# A minibinder at the helix and strand of an AsnC-type protein

The starting design, a 69-residue minibinder, lay against a helix and a strand of an HTH AsnC-type domain-containing protein from Pseudomonadota.

Target: MPSLDRYDRQLLRLLQQDASQSVKQLAEAVNLSTTPCWKRLKRLADEGYIRARVALLDPEKLGLGLSVFVQVKTQRHNNAWLEDFARKVMSFEEVVEFYRMSGEWDYMLRVVVRDIAAYDAFYKRLIASVDGLSDISSNFAMEQIKNTTALPIDY

Starting design: MIVELIRLVRKSRREFRQLMRIFRRFARDEGVPVSDLDDAAASVIEGDDYVYVSLKVGRHSLSLVLRRR

The predicted pose of the binder on its target:
Amino acid sequence: MPSLDRYDRQLLRLLQQDASQSVKQLAEAVNLSTTPCWKRLKRLADEGYIRARVALLDPEKLGLGLSVFVQVKTQRHNNAWLEDFARKVMSFEEVVEFYRMSGEWDYMLRVVVRDIAAYDAFYKRLIASVDGLSDISSNFAMEQIKNTTALPIDY
Amino acid sequence: MIVELIRLVRKSRREFRQLMRIFRRFARDEGVPVSDLDDAAASVIEGDDYVYVSLKVGRHSLSLVLRRR
Repeated sequence: MPSLDRYDRQLLRLLQQDASQSVKQLAEAVNLSTTPCWKRLKRLADEGYIRARVALLDPEKLGLGLSVFVQVKTQRHNNAWLEDFARKVMSFEEVVEFYRMSGEWDYMLRVVVRDIAAYDAFYKRLIASVDGLSDISSNFAMEQIKNTTALPIDY
Repeated sequence: MIVELIRLVRKSRREFRQLMRIFRRFARDEGVPVSDLDDAAASVIEGDDYVYVSLKVGRHSLSLVLRRR
């Protein structure tokens, strides 16, 4: 996208790895003086390129290392049902990713729980909350080999 | 087939009991007699350190892995 120049992309790459760096540290890393670096960072934030500043937590240390990928099919395809379904799924704290899918399955969720019993408790609440699901597939992740929030902005 | 899992996954007995509770509930929800769970499209694949379980009862399907040792 030609709206970002090389300095902008370098700053965004650095921020994705460590957002606690000072403006001085960032300026030195991209070969800018502090004032122009600060102005770029402010513009990037004001224009919405930086969505949030948050801490990333270790799920294994918190006992939340189990991911379950849930795919569902629905018999209901009207807009009112879809809006209500999405609102209900979004209310579950266990659901950390939620996608409307092309292909055989209509939606995909990534559900994070402590163990199988916690997943079953979530599953019962999901089924009780939503009518019209015709097939539900729960696939437990065997291993999380890679999980990153970093976007590939080297281009 | 599911009953045979207890011999294969000695270290995962708590998880086995939780899994059996889930299967019984799936069966009840779908109107399948609990005695027929071994006939309900179950797949068990043994690996060196793991046992892979895939089950389908009506509209519910579940796949996971249990440690053998």

All structures, and every verdict on whether binding rose, fell or held, came from computation rather than measurement. Residues numbered above 100 belong to the target, and all edits were in the binder.

The binder's third strand paired, backbone to backbone, with target I136, S138 and F140. Its second helix lay along the target helix, where R14 and R25 formed salt bridges with D115 and D120, and F26 met Y123. Each variant was compared with its parent sequence, the best design up to then.

## 1. S12G and I22M

The S12G/I22M variant was predicted to bind more tightly than the parent sequence. In the second helix, I22 had rested against target D120; the longer, flexible methionine also reached Y119, plausibly filling the interface better. Loop position 12 stayed off the target, though neither edit was tested alone. Both were carried forward.

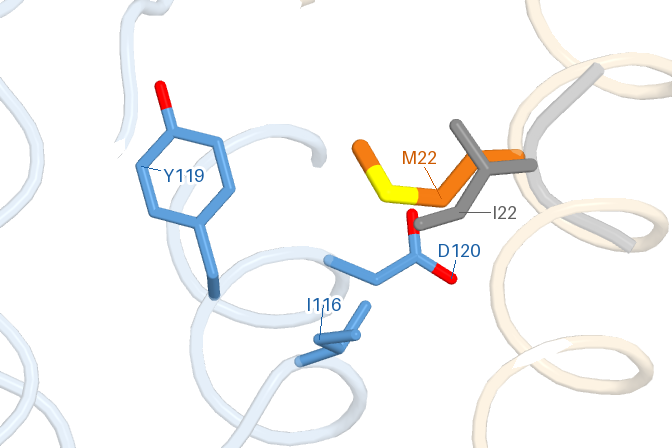
I22M near target I116, Y119 and D120, with the old side chain gray, the new one orange and target residues blue. These views use one predicted model apiece and draw its polar contacts as dashes; the text goes by what most predictions agree on, which may be fewer bonds.

## 2. R25K and L62V

R25K with L62V yielded a much weaker predicted grip. Lysine kept the salt bridge to target D120 but lost arginine's contact with K124, while valine, in the third strand, still met S138 and F140. These modest differences did not explain so large a decline. The parent sequence stood.

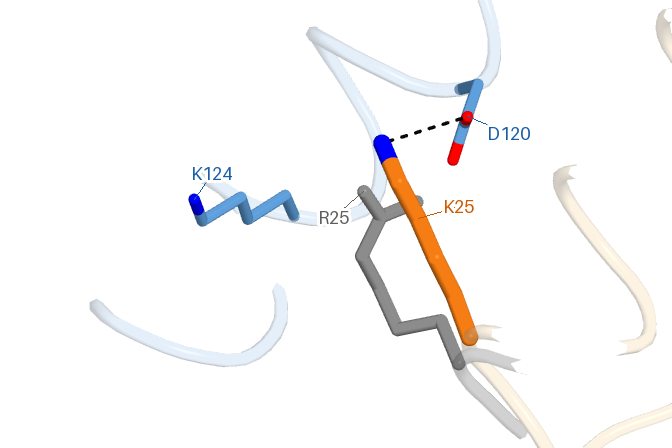
R25K beside target D120 and K124.

## 3. F26L

Carrying F26L, the design was computed to be a stronger binder. Leucine touched target Y123 as phenylalanine had, while L19 shifted from I116 to F140 and Q18 gained a hydrogen bond to the I116 backbone. The smaller hydrophobic side chain may have let the helix settle more snugly. The edit was kept.

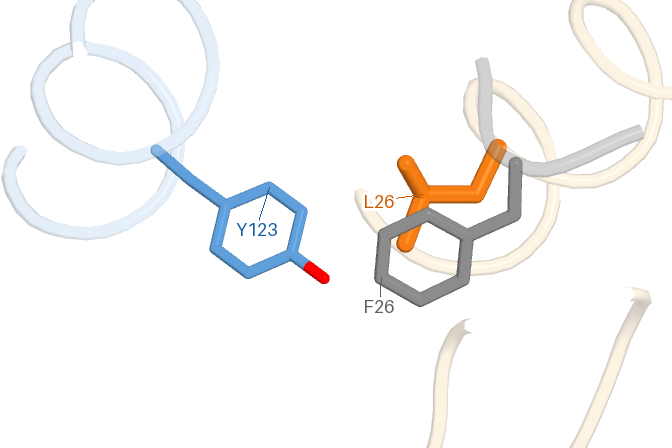
F26L against target Y123.

## 4. R59H and S61T

The R59H/S61T variant was expected to bind far less tightly and was set aside. Loop residue R59 and strand residue S61 had both hydrogen-bonded to the backbone of target I136. The variant could not be placed reliably on the target, so disturbed strand pairing remained only a conjecture.

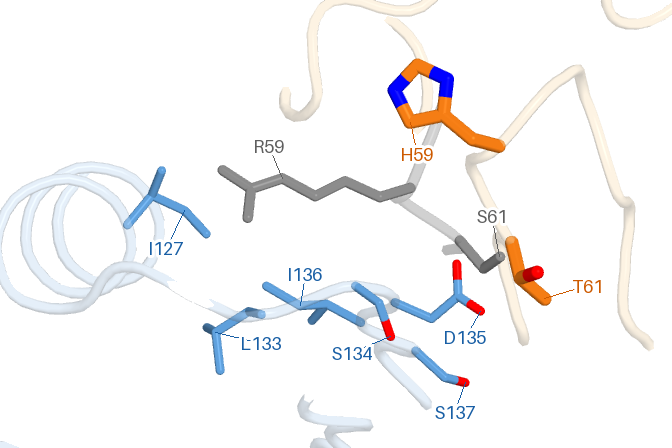
R59H and S61T near target I127 and L133 to S137.

## 5. H60M

H60M gave a far looser modelled grip and was dropped. At the start of the third strand, histidine had both lain against target Y123 and hydrogen-bonded to it. Methionine only grazed Y123 and I136, suggesting that this site needed a polar ring more than a flexible hydrophobic chain.

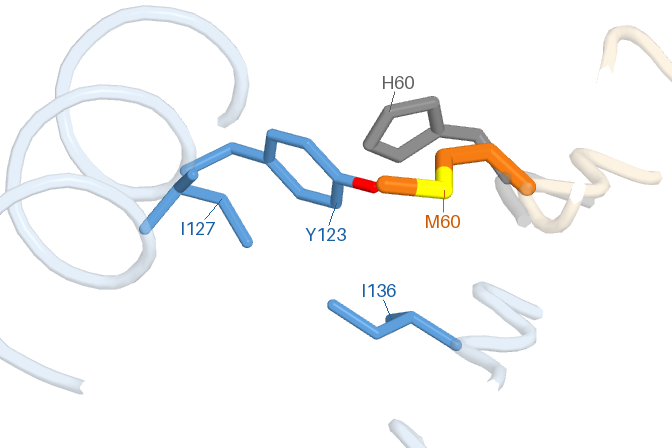
H60M among target Y123, I127 and I136.

## 6. G47D and R59I

With G47D and R59I, the design was a stronger binder in prediction. Isoleucine gave up arginine's hydrogen bond to the target L133 backbone but kept the main-chain pairing and nestled against L133, S134 and I136, while H60 reached I127. Covering this largely hydrophobic patch probably helped, although loop residue D47, away from the target, may have contributed. Both edits were retained.

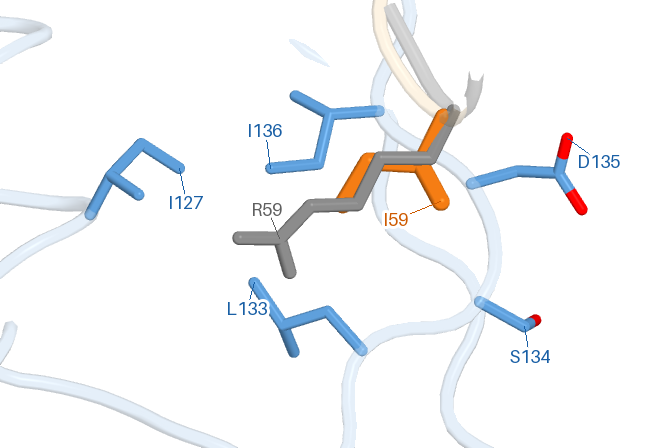
R59I near target I127 and L133 to I136.

## 7. R14A, I59V and L62V

The variant with R14A, I59V and L62V was predicted to bind far less tightly. Alanine removed the salt bridge to target D115, and Q18 lost its hold on that residue too. The shorter V59 no longer reached the hydrophobic L133 and I136 side chains, while position 62 still only brushed S138. The blame could not be divided, and the parent sequence remained.

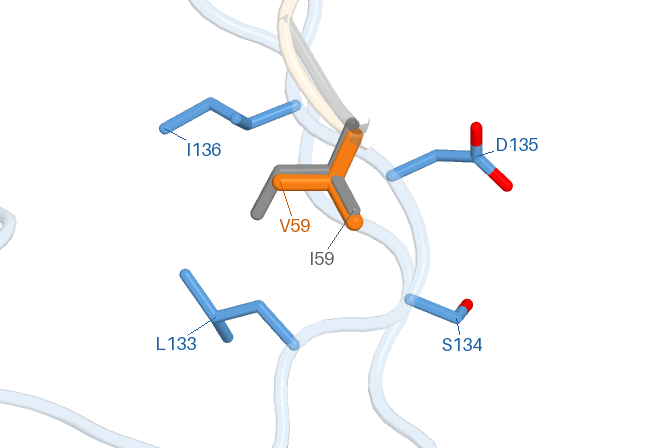
I59V beside target L133 to I136.

## 8. R25E, L26P and Y50F

R25E, L26P and Y50F sharply weakened the computed grip and were discarded. The original residues had engaged target D120, Y123 and M142, respectively, but no dependable bound arrangement emerged for the variant. Proline may have broken the second helix, and glutamate may have repelled D120.

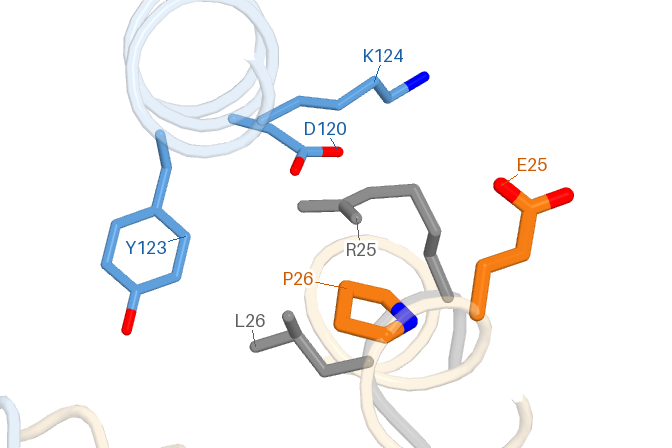
R25E and L26P, laid onto the earlier design's pose, near target D120, Y123 and K124.

## 9. D29E and A41S

Carrying D29E and A41S, the design was predicted to bind about as well as the parent sequence, which stayed in place. Neither the helix position nor the loop position engaged the target, before or after these conservative edits.

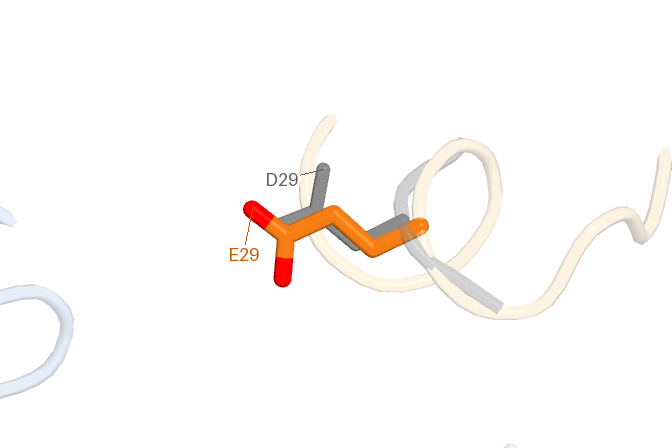
D29E, with no target residue close enough to be drawn.

## 10. R25E and L64I

The R25E/L64I variant was expected to bind less tightly and was not kept. Glutamate formed a salt bridge with target K124 but put a negative charge beside D120, arginine's former partner. In the third strand, isoleucine kept F140 but lost I116. Either the repulsion or the thinner hydrophobic contact could have been responsible.

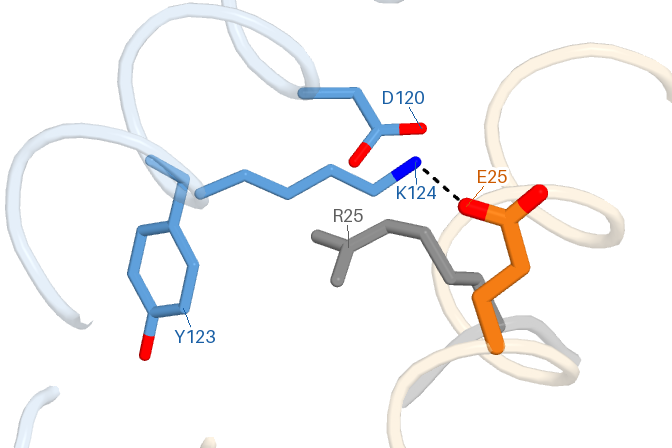
R25E near target D120, Y123 and K124.

## 11. E15L and Y50G

E15L with Y50G yielded a far weaker predicted grip, and both were dropped. Leucine met target I116 and M142, where glutamate had only skimmed I116. Glycine, however, removed the tyrosine's contact with M142 and, being a poor strand former, may have loosened the binder's sheet.

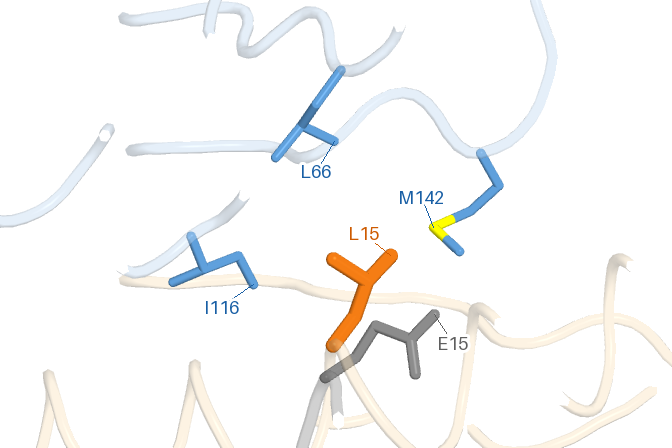
E15L near target L66, I116 and M142.

## 12. I59T and S63N

With I59T and S63N, the design was modelled as a weaker binder and was not adopted. Asparagine added hydrogen bonds to target S137 and N139, but the smaller, polar threonine lost side-chain contact with L133 and I136. The new bonds apparently did not repay the lost hydrophobic cover.

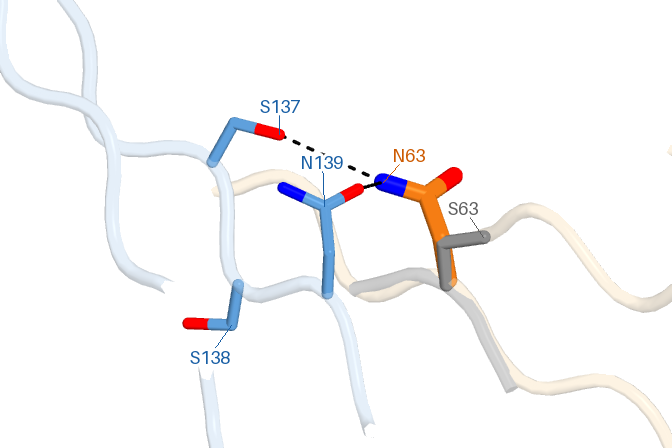
N63 replacing serine (S63N) beside target S137, S138 and N139.

## 13. R25Y and I59Q

The R25Y/I59Q variant was computed to bind much less tightly, leaving the parent sequence unchanged. Its position on the target was uncertain. Tyrosine lacked the charge to pair with target D120, and glutamine presumably suited L133 and I136 less well than isoleucine.

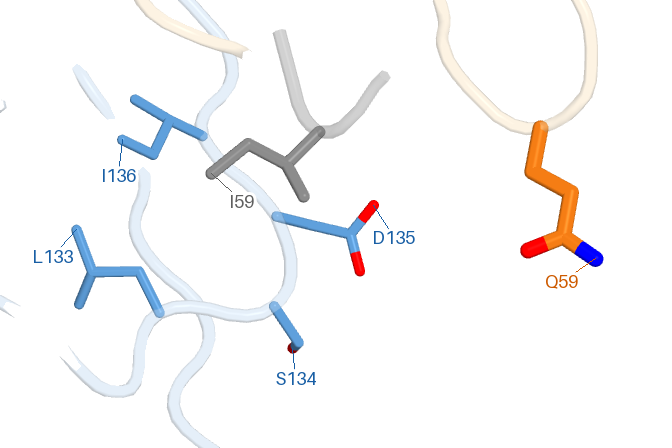
I59Q, laid onto the earlier design's pose, near target L133 to I136.

## 14. L62M

L62M left the predicted grip about as firm as before and was not taken up. Leucine had brushed target S138, and methionine touched S138 and F140 just as lightly, apparently adding little useful surface.

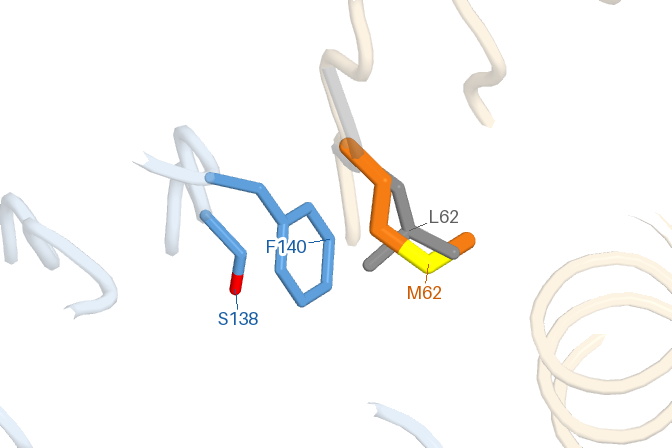
L62M near target S138 and F140.

## 15. L64F

Carrying L64F, the design was expected to be a weaker binder, so leucine stayed. Both side chains met target I116 and F140, leaving the decline unexplained by contacts; the rigid ring may have fitted less comfortably.

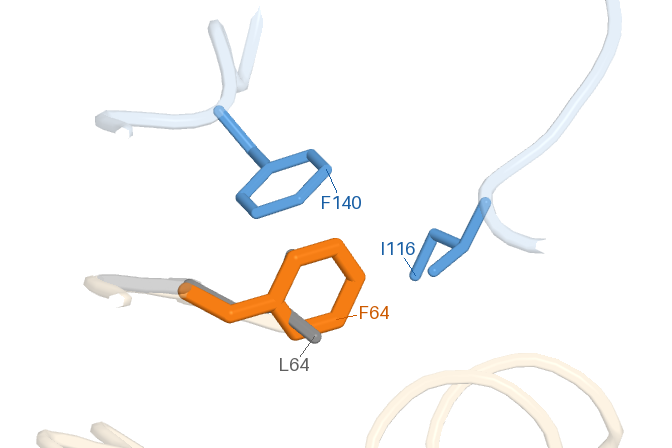
L64F against target I116 and F140.

## 16. M1S, V3A and F16V

The variant with M1S, V3A and F16V was predicted to bind more tightly, and all three edits were kept. These positions, at the N terminus and in the first and second helices, stayed clear of the target. Contacts offered no explanation, though the smaller side chains may have affected the binder's own fold.

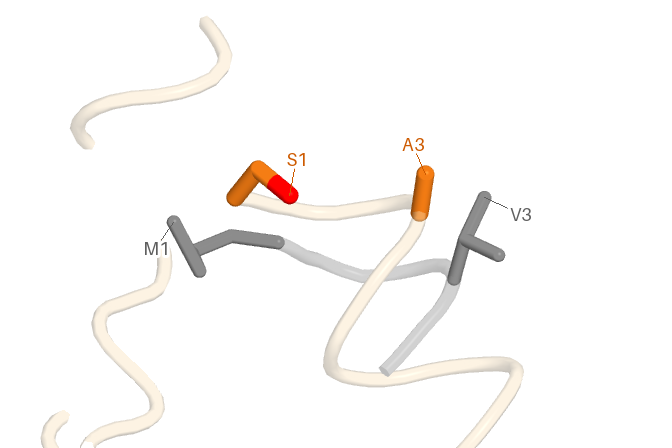
M1S and V3A, with no target residue close enough to be drawn.

## 17. R14M, E15I and Q18E

R14M, E15I and Q18E loosened the computed grip and were discarded. Methionine lost the salt bridge to target D115, and glutamate lost glutamine's hydrogen bonds to D115 and the backbone of I116 and A117. Isoleucine's closer contact with I116 apparently did not compensate.

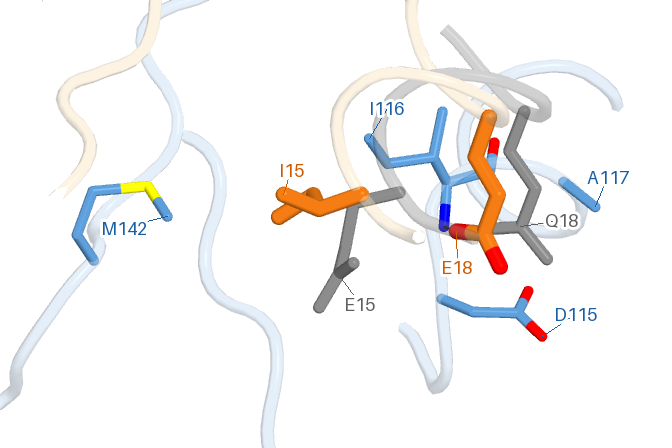
E15I and Q18E near target D115, I116, A117 and M142.

## What the target asked of a binder

The best design came from variant 16 and carried M1S, V3A, S12G, F16V, I22M, F26L, G47D and R59I. Its interface was modelled with confidence, and its predicted binding far exceeded that of the start.

Final design: SIAELIRLVRKGRREVRQLMRMFRRLARDEGVPVSDLDDAAASVIEDDDYVYVSLKVGIHSLSLVLRRR

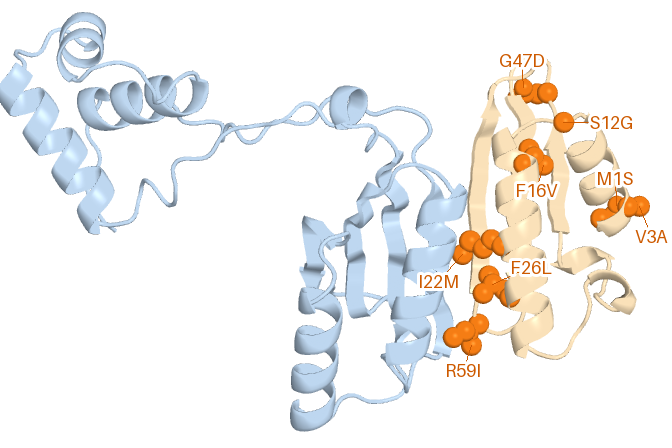
The final complex, with the target pale blue, the binder pale orange and side chains that differ from the start as orange spheres.

Along the target strand, the predictions favored backbone pairing through binder positions 59, 61 and 63, with isoleucine at 59 covering L133 and I136. They favored histidine at 60 for its hydrogen bond to Y123, and leucine at 64 against I116 and F140. Binder Y50 and V65 covered M142.

Along the target helix, they favored arginines at binder positions 14 and 25, opposite D115 and D120, and a hydrogen-bonding glutamine at 18. Between and beside these, L19, M22 and L26 supplied nonaromatic hydrophobic contact with F140, Y119 and Y123.

The predictions disfavored methionine at 60 and phenylalanine at 64. Less certainly, because the edits came in combinations, they argued against acids at 18 or 25, shorter or polar replacements for I59, valine at 62, proline in the helix and glycine in the sheet.